# Shaping a nanobody to a toxin-antitoxin repressor

The target is a protein from Actinomycetota, annotated as the cytotoxic translational repressor of a toxin-antitoxin stability system. The binding site joins its N-terminal strand and the helix that follows to a segment much later in the chain.

Target sequence: MTWELTFLPEARDDLRALDGSQRLRVMKALAKVQTNPLPASEGGYGKPLGNKRMSQLSGLMKVKLKKDGIRIVYKVERVEHAMRVVVIGLRCDDEVYREALKRRESHGL

Starting binder, a 115-residue nanobody: QLQLVESGGGLVQAGGSMRLSCAASRNIGDYSMGWHRQAPGKQRELVAKIWGGNIYYADSVKGRFTISRDNTKNTVYLQMNSLKVEDTAVYYCAARRDGYPELYWGQGTQVTVSS

Backbone model:
């Protein structure tokens, strides 16, 4: 059972900015998570953000590609049965999370 | 703005068939198109969705319902067979452009399945 994989316009730009080998590895990881993007507590691959210190990240999920230093932030759209990619970043966690919040706010997510 | 108009609802006996249509005001080729339903006192639930070459069905309707799309008519259909009383609901067409979070809804069409 596959969820719809969709990207914010800015996340499409993030994907295009990666080199070809990094892009392939990102898409492979997304294809796996897409089969069940729900939080791990619900049996999915998703790792929730927004714990004690970062409550504004609540509702967002993270995927790490450790070998590449790539972080992916996405949102589960339960009503639509879709996985929406918000940010793909090569930078540190703080920068990626700040960008995710900025994009969330600009799109009313 | 995308406008969606549902049609084809009505009263049908259990075991019967019905086809719903959703006419869109513009080309729907790059939209994710879906049917949702809401029974009295329940939350709206996704029934079927079509996007690109992919289709999703809720477990409760698999094998009985078929979603399809006619791009020349900007229309999405829901063929409902072997209807059950539990299928009684207002059925809503929904659309979302790929890459954008805004979801467009029709006004809904009532489907009533009598025993």
């Amino acid at each position: 059972m596959t969820w719809e994989l969709t990207f914010l316009p800015e996340a499409r730009d993030d994907l295009r900015a990666l080199d070809g080998s990094q892009r392939l590895r990102v898409m492979k990881a997304l294809a796996k998570v897409q089969t069940n993007p729900l939080p791990a507590s619900e049996g999915g691959y998703g790792k929730p953000l927004g714990n004690k210190r970062m409550s504004q990240l609540s509702g967002l999920m993270k995927v790490k590609l450790k070998k590449d230093g790539i972080r992916i932030v996405y949102k589960v759209e339960r009503v639509e049965h879709a996985m929406r990619v918000v940010v793909i970043g090569l930078r540190c966690d703080d920068e990626v999370y700040r960008e995710a919040l900025k994009r969330r706010e600009s799109h009313g997510l | 703005q995308l406008q969606l108009v549902e049609s084809g609802g009505g009263l049908v006996q259990a075991g019967g068939s019905m086809r719903l249509s959703c006419a869109a005001s513009r080309n729907i080729g790059d939209y994710s198109m879906g049917w949702h339903r809401q029974a009295p006192g329940k939350q709206r639930e996704l029934v079927a969705k079509i996007w690109g070459g992919n289709i999703y069905y809720a477990d409760s309707v698999k094998g009985r319902f078929t979603i399809s799309r006619d791009n020349t008519k900007n229309t999405v259909y829901l063929q409902m067979n072997s209807l059950k009383v539990e299928d009684t609901a207002v059925y809503y067409c929904a659309a979302r452009r790929d890459g954008y979070p805004e979801l467009y809804w029709g006004q809904g069409t009532q489907v009533t399945v009598s025993s």

On the target, the site spans Met1 to Arg12 and Val79 to Arg84, with acidic Glu4 and Glu80 alongside basic Arg12 and Arg84. Numbering is sequential along each chain and follows no antibody scheme. Every structure and binding effect described here is a computational prediction, and none has been measured. Each mutant is built on the best design so far, called the parent, and compared with it.

## The charged face around target Glu4 and Glu80

The first mutant changes binder Asp98 to Tyr in CDR3. The aspartate forms a salt bridge with target Arg12 and a hydrogen bond with Thr6, while lying near the like charge of Glu4. As I read the prediction, this substitution is a loss for binding. The tyrosine finds no lasting partner, and giving up those polar contacts probably costs more than new packing elsewhere returns.

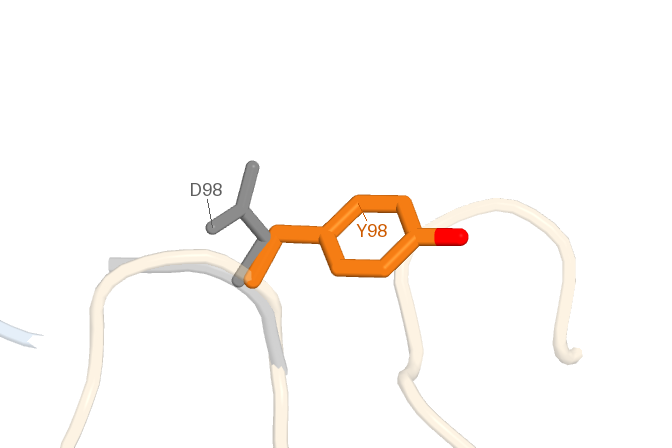
Asp98 to Tyr, with the old binder laid onto the new pose, the old side chain gray and the new one orange; target residues, blue in close-ups, are too distant to draw here. These views use one predicted model apiece and draw its polar contacts as dashes; the text follows the consensus of the predictions, so the two can differ.

In CDR2, binder Lys49 to Arg replaces a residue that pairs with target Glu4, rests against Glu80 and hydrogen-bonds to the backbone of Glu80 and His81. Should this substitution be made, recognition of the target is predicted to deteriorate sharply. No reliable bound arrangement emerges. Since the charge is preserved, the likely problem is fit: a broad, flat guanidinium group cannot simply take the place of a compact amine.

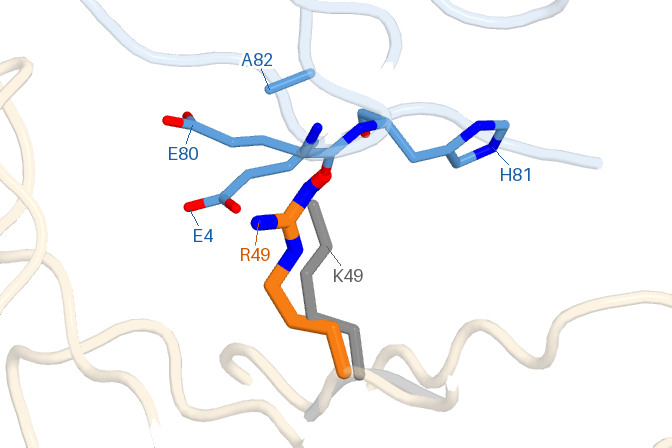
Lys49 to Arg, with target Glu4, Glu80, His81 and Ala82.

Binder Tyr56, also in CDR2, lies against target Met1 and His81. For Tyr56 to Arg, the computed consequence is that binding worsens. The arginine keeps both neighbours and even adds a hydrogen bond to His81, so the contacts do not explain the loss. A rigid ring may suit this surface better than a flexible, charged chain.

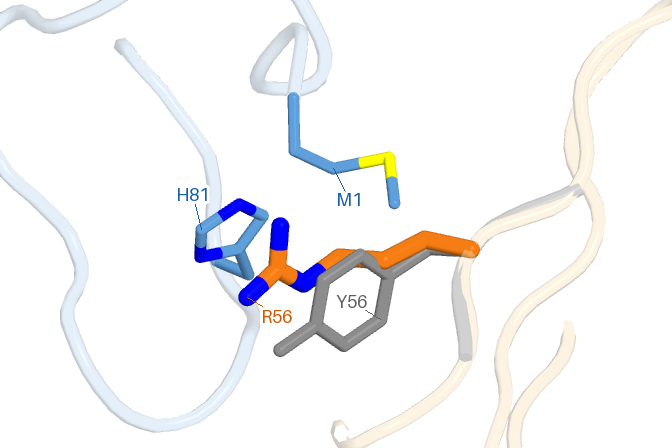
Tyr56 to Arg beside target Met1 and His81.

Binder Ser32 to Arg alters a CDR1 residue that hydrogen-bonds to target Glu4. This mutant's modelled engagement with the target fades. The arginine leans on Glu4 and forms a salt bridge with Glu80, but binder His36 and Leu103 lose their packing against target Val79 and Glu80, respectively. Making room for a long side chain may disturb more than its charge repays.

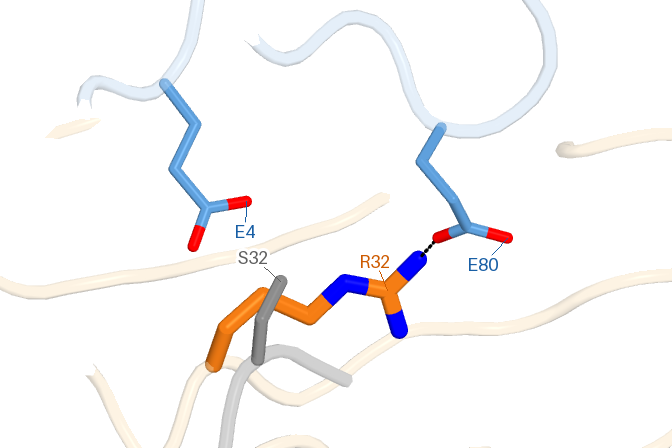
Ser32 to Arg, with target Glu4 and Glu80.

Binder Lys49 to Tyr puts an aromatic ring where the amine links target Glu4 to the backbone of Glu80 and His81. As a variant of the parent, it is predicted to be a far weaker binder. The complex cannot be placed with confidence. Tyrosine is bulky and neutral, so it presumably cannot reproduce that network.

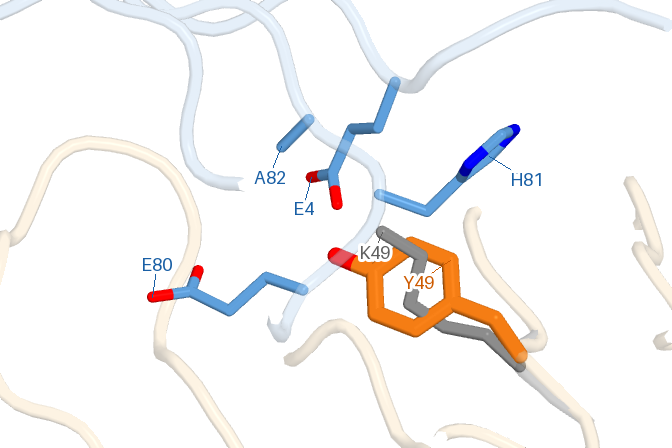
Lys49 to Tyr, laid onto the parent's pose, with target Glu4, Glu80, His81 and Ala82.

## CDR3 and the flank of CDR2

Binder Pro101 to Asp changes a CDR3 residue that only grazes target Leu8, Glu80, Arg84, His107 and Leu109. In comparison to the parent, this mutant shows a gain in predicted affinity, and it becomes the new parent. The aspartate hydrogen-bonds to target Thr6 and forms a salt bridge with Arg84. Contacts also shift elsewhere: binder Leu46 meets target Glu80, binder Trp51 reaches target Trp3, and binder Asp98 loses its bridge to target Arg12. The gain may come from fuller contact at position 101, from freeing the backbone of proline's constraint, or both.

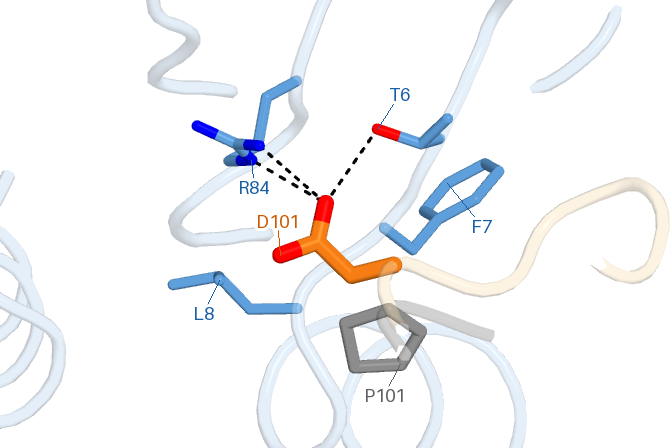
Pro101 to Asp, with the old binder laid onto the new pose, beside target Thr6, Phe7, Leu8 and Arg84.

The next mutant combines binder Asn54 to Glu with Tyr56 to Leu in CDR2. The asparagine just brushes target Thr2, and the tyrosine rests on target His81. The way I see it, the pair is a large predicted loss for binding. There is no trustworthy complex to inspect. Removing the ring or adding an acid could each be responsible, and a double substitution cannot separate them.

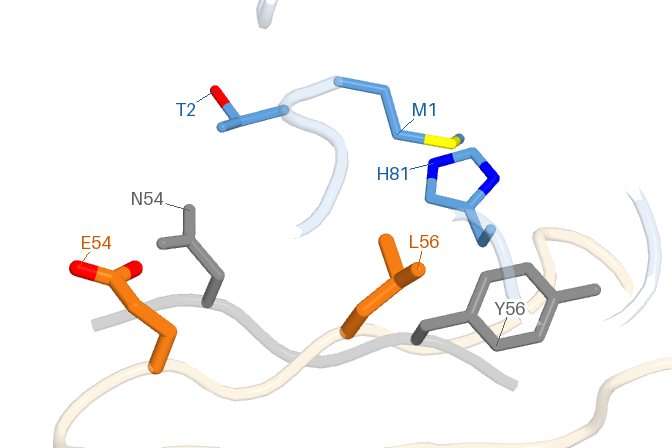
Asn54 to Glu and Tyr56 to Leu, with target Met1, Thr2 and His81.

Another pair, in CDR3, is binder Tyr100 to His with Leu103 to Phe. The tyrosine lies against target Arg12 and hydrogen-bonds to it, while the leucine scarcely reaches target Glu80. Should both substitutions be made, recognition is expected to improve, and both are carried forward. His100 stays against Arg12, and Phe103 now packs against Glu80. The larger ring plausibly fills a gap, although neither substitution can be credited alone.

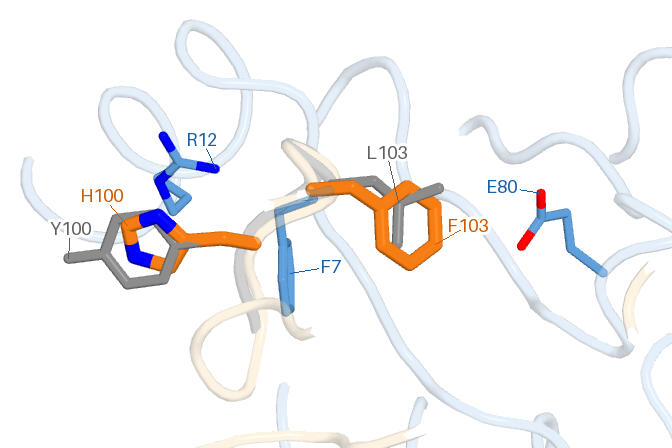
Tyr100 to His and Leu103 to Phe, with target Phe7, Arg12 and Glu80.

Binder Arg97 to Glu reverses the charge of a CDR3 residue with no stable target contact. The predicted consequence is that binding holds, and the parent is kept. The glutamate has no partner either, which probably explains why so drastic a chemical change matters so little.

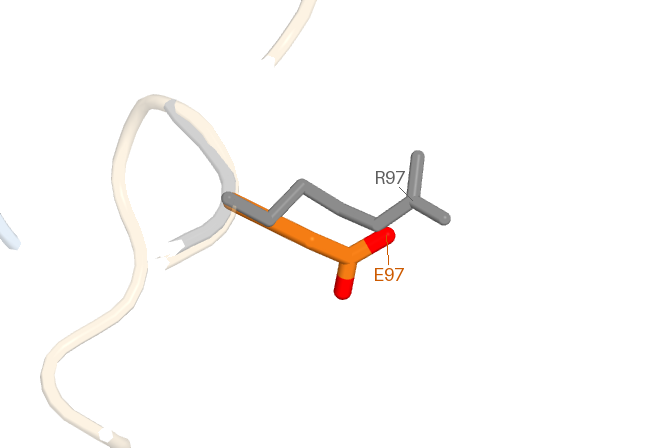
Arg97 to Glu, with no target residue near enough to draw.

## Along the target's N-terminal strand

Binder Lys49 to Leu replaces the side chain that bridges to target Glu4, bonds to the backbone of Glu80 and His81, and now lies against His81. The mutant's computed engagement with the target fades severely, leaving no dependable pose. Leucine offers hydrocarbon but no charged tip. Together with the arginine and tyrosine mutants, this suggests that the site needs lysine's charge and shape at once.

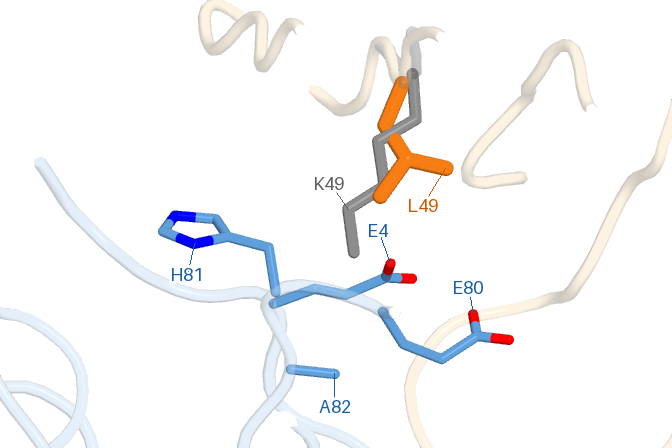
Lys49 to Leu, laid onto the parent's pose, with target Glu4, Glu80, His81 and Ala82.

Binder Asn54 to Ile and Gly99 to Asp are made together. The asparagine sits against target Thr2, and the glycine, in CDR3, shares a backbone-to-backbone hydrogen bond with target Phe7. As a variant of the parent, this is a much weaker binder in the prediction, and its placement is uncertain. An acid at 99 might upset the backbone pairing, or a branched residue at 54 might strain CDR2, but the blame cannot be assigned.

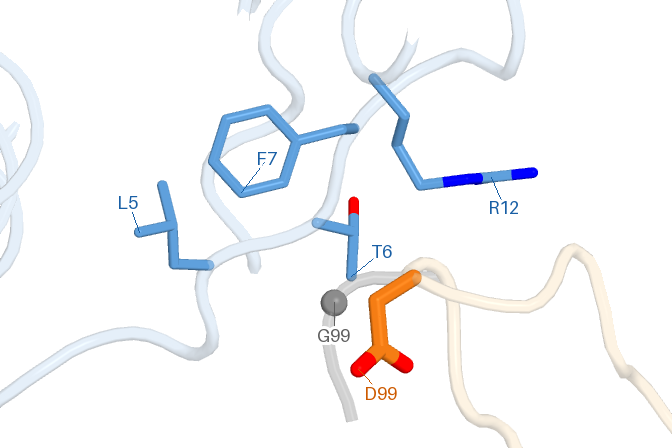
Gly99 to Asp, laid onto the parent's pose, with target Leu5, Thr6, Phe7 and Arg12.

Binder Trp51 to His changes the CDR2 ring that covers target Thr2, Trp3 and Glu4. Compared with the parent, the mutant shows a large loss of predicted affinity. No convincing complex forms in the model. Histidine is aromatic, but it is probably too small and polar to cover this stretch of the target.

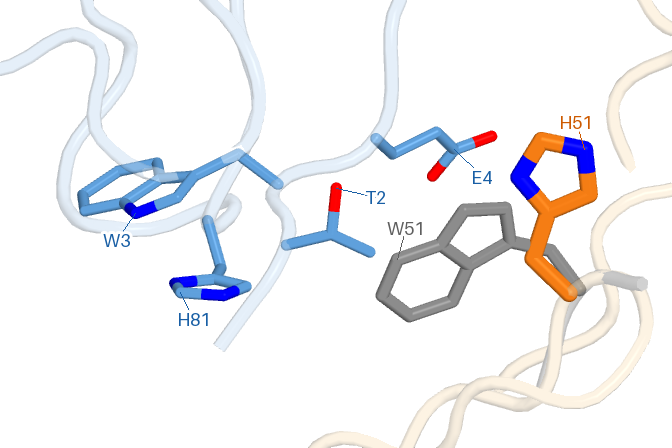
Trp51 to His, laid onto the parent's pose, with target Thr2, Trp3, Glu4 and His81.

Binder Gly99 to Asn adds a side chain where the backbone pairs with target Phe7. I read the computed result as a non-event for binding, so glycine stays. The asparagine preserves the pairing, packs against Phe7 and hydrogen-bonds to the backbone of target Leu5. Glycine is therefore not essential here, and the added contacts may only offset the cost of taking an amide out of water.

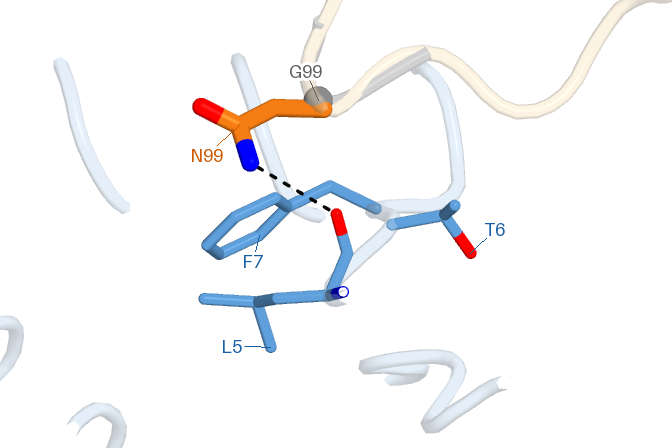
Gly99 to Asn beside target Leu5, Thr6 and Phe7.

Binder Asp98 to Leu replaces an acid that, in this parent, has no persistent target contact. Should it be made, recognition is predicted to improve, and this mutant becomes the parent. Leucine makes no steady contact either, though binder Asp101 now packs against target Leu8. The effect seems indirect, perhaps through loop shape or the removal of an unpaired charge. Note the context: when tyrosine was tried here, the aspartate still had a salt bridge to lose.

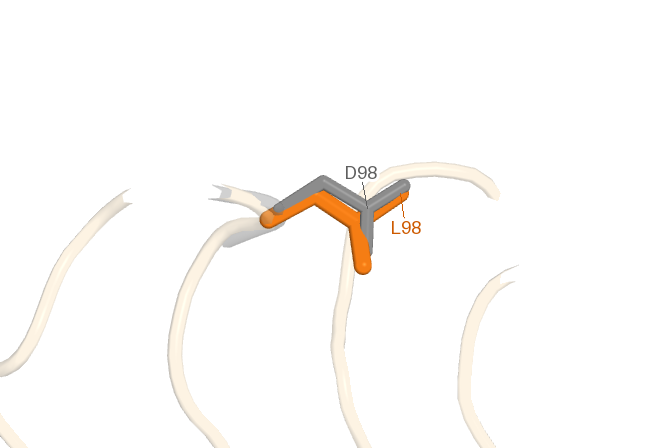
Asp98 to Leu, with no target residue close enough to show.

Binder Asp101 to Met exchanges the acid that touches target Leu8 and pairs with Arg84 for a neutral, flexible chain. The modelled consequence is that binding holds, and Asp101 is retained. Methionine packs against both target residues without a salt bridge, and binder Glu102 also loses its bridge to target Arg12. The earlier gain over proline therefore need not depend on charge, since packing or backbone freedom may serve as well.

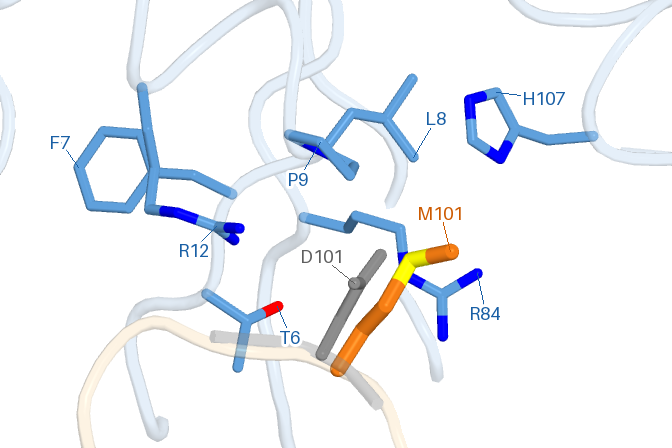
Asp101 to Met, with target residues including Thr6, Leu8, Arg12 and Arg84.

## The patch from target Thr2 to Glu4

Binder Trp51 to Phe puts a single nonpolar ring in place of the indole lying over target Thr2, Trp3 and Glu4. This mutant's predicted engagement remains steady, and the parent keeps tryptophan. Phenylalanine reaches the same target residues, which suggests that a flat hydrophobic face matters more than the indole nitrogen or the second ring.

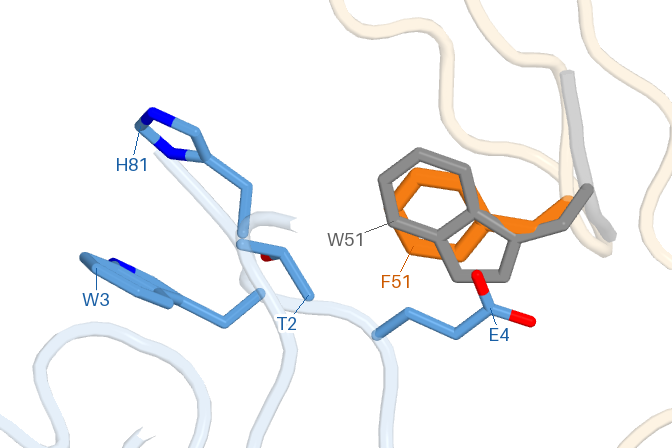
Trp51 to Phe, with target Thr2, Trp3, Glu4 and His81.

Binder Trp51 to Met offers the same target patch a nonpolar chain with no ring. As a variant of the parent, it is computed to be a weaker binder. Methionine touches only Glu4, while binder Asn54 parts from target Thr2 and binder Glu102 loses its bridge to target Arg12. Hydrophobicity alone appears insufficient without the breadth of a ring.

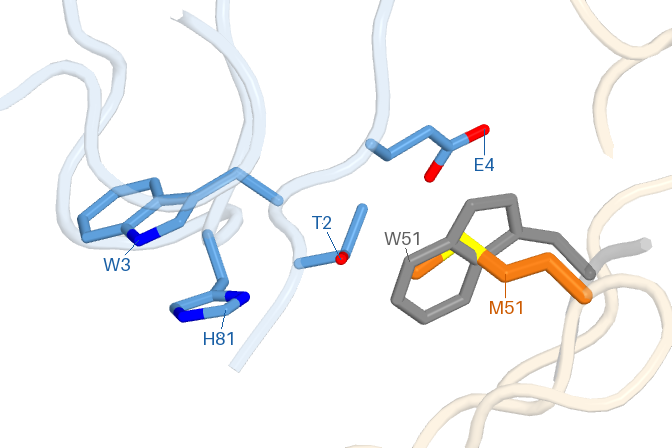
Trp51 to Met, with target Thr2, Trp3, Glu4 and His81.

Binder Trp51 to Arg brings a positive charge to the position covering target Thr2, Trp3 and Glu4. In comparison to the parent, it shows a steep loss of expected affinity, with no credible bound geometry. Although Glu4 is a potential partner, binder Lys49 and Arg96 already pair with it. Another cation may crowd them while sacrificing the nonpolar face.

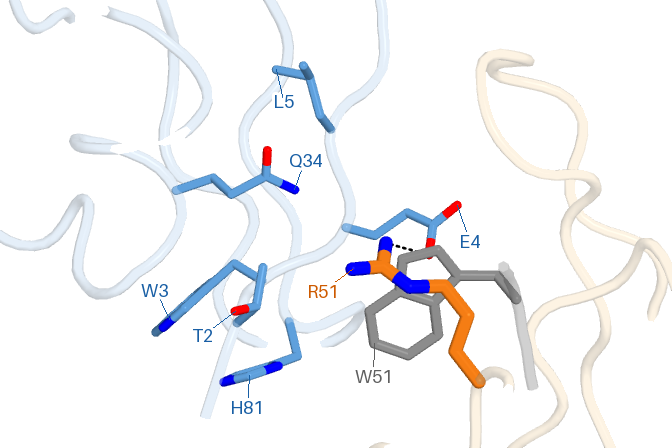
Trp51 to Arg, with target residues including Thr2, Trp3, Glu4 and His81.

## The helix at target Arg12

Binder Glu102 to Thr changes a CDR3 residue that forms a salt bridge with target Arg12. The way I see the prediction, it is a non-event for binding, and Glu102 stays. Threonine makes no stable target contact. The bridge apparently contributes little overall, as often happens when water competes for both charges.

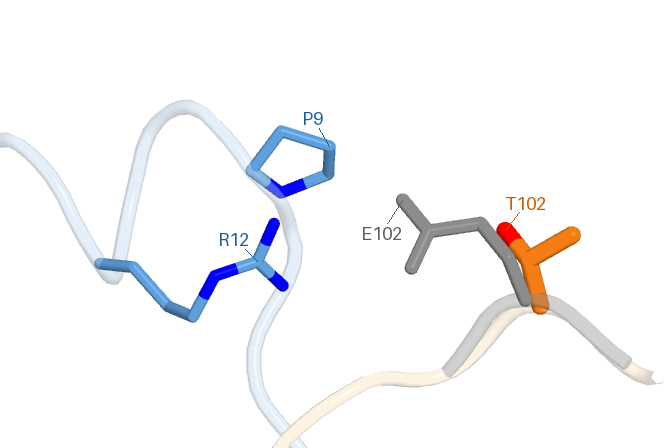
Glu102 to Thr, with target Pro9 and Arg12.

## The whole interface

The best design carries Asp98 to Leu, Tyr100 to His, Pro101 to Asp and Leu103 to Phe, all in CDR3. It is predicted to bind far better than the starting nanobody, and its interface is modelled with confidence.

Final sequence: QLQLVESGGGLVQAGGSMRLSCAASRNIGDYSMGWHRQAPGKQRELVAKIWGGNIYYADSVKGRFTISRDNTKNTVYLQMNSLKVEDTAVYYCAARRLGHDEFYWGQGTQVTVSS

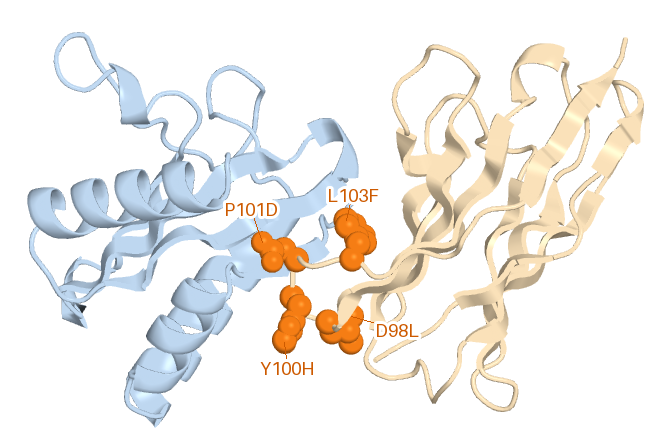
The final complex, with the target pale blue, the binder pale orange and the side chains that differ from the start shown as orange spheres.

The predictions favor a binder that meets target Glu4 and Glu80 with precisely placed polar groups. Binder Lys49 is central, and arginine, tyrosine and leucine all fall far short of it. Binder Ser32 is preferred to arginine, while Arg96 bridges both acids but is never varied. Beside this network, the predictions favor a hydrophobic aromatic ring, Trp or Phe, at binder position 51, and tyrosine over arginine at 56, against target His81.

In CDR3, they favor backbone pairing between position 99 and target Phe7, a residue such as Asp or Met at 101 that reaches target Leu8 and Arg84, and His100 together with Phe103. Leucine is favored at 98 in a loop where the aspartate has lost its partners. Binder positions 97 and 102 tolerate the changes tried.

They argue against replacing binder Lys49, putting a polar or non-aromatic residue at 51, and adding arginine merely because the target has acids nearby. Binder Asn54 also deserves caution, since both double mutants that change it lose heavily in predicted binding, although neither isolates its role.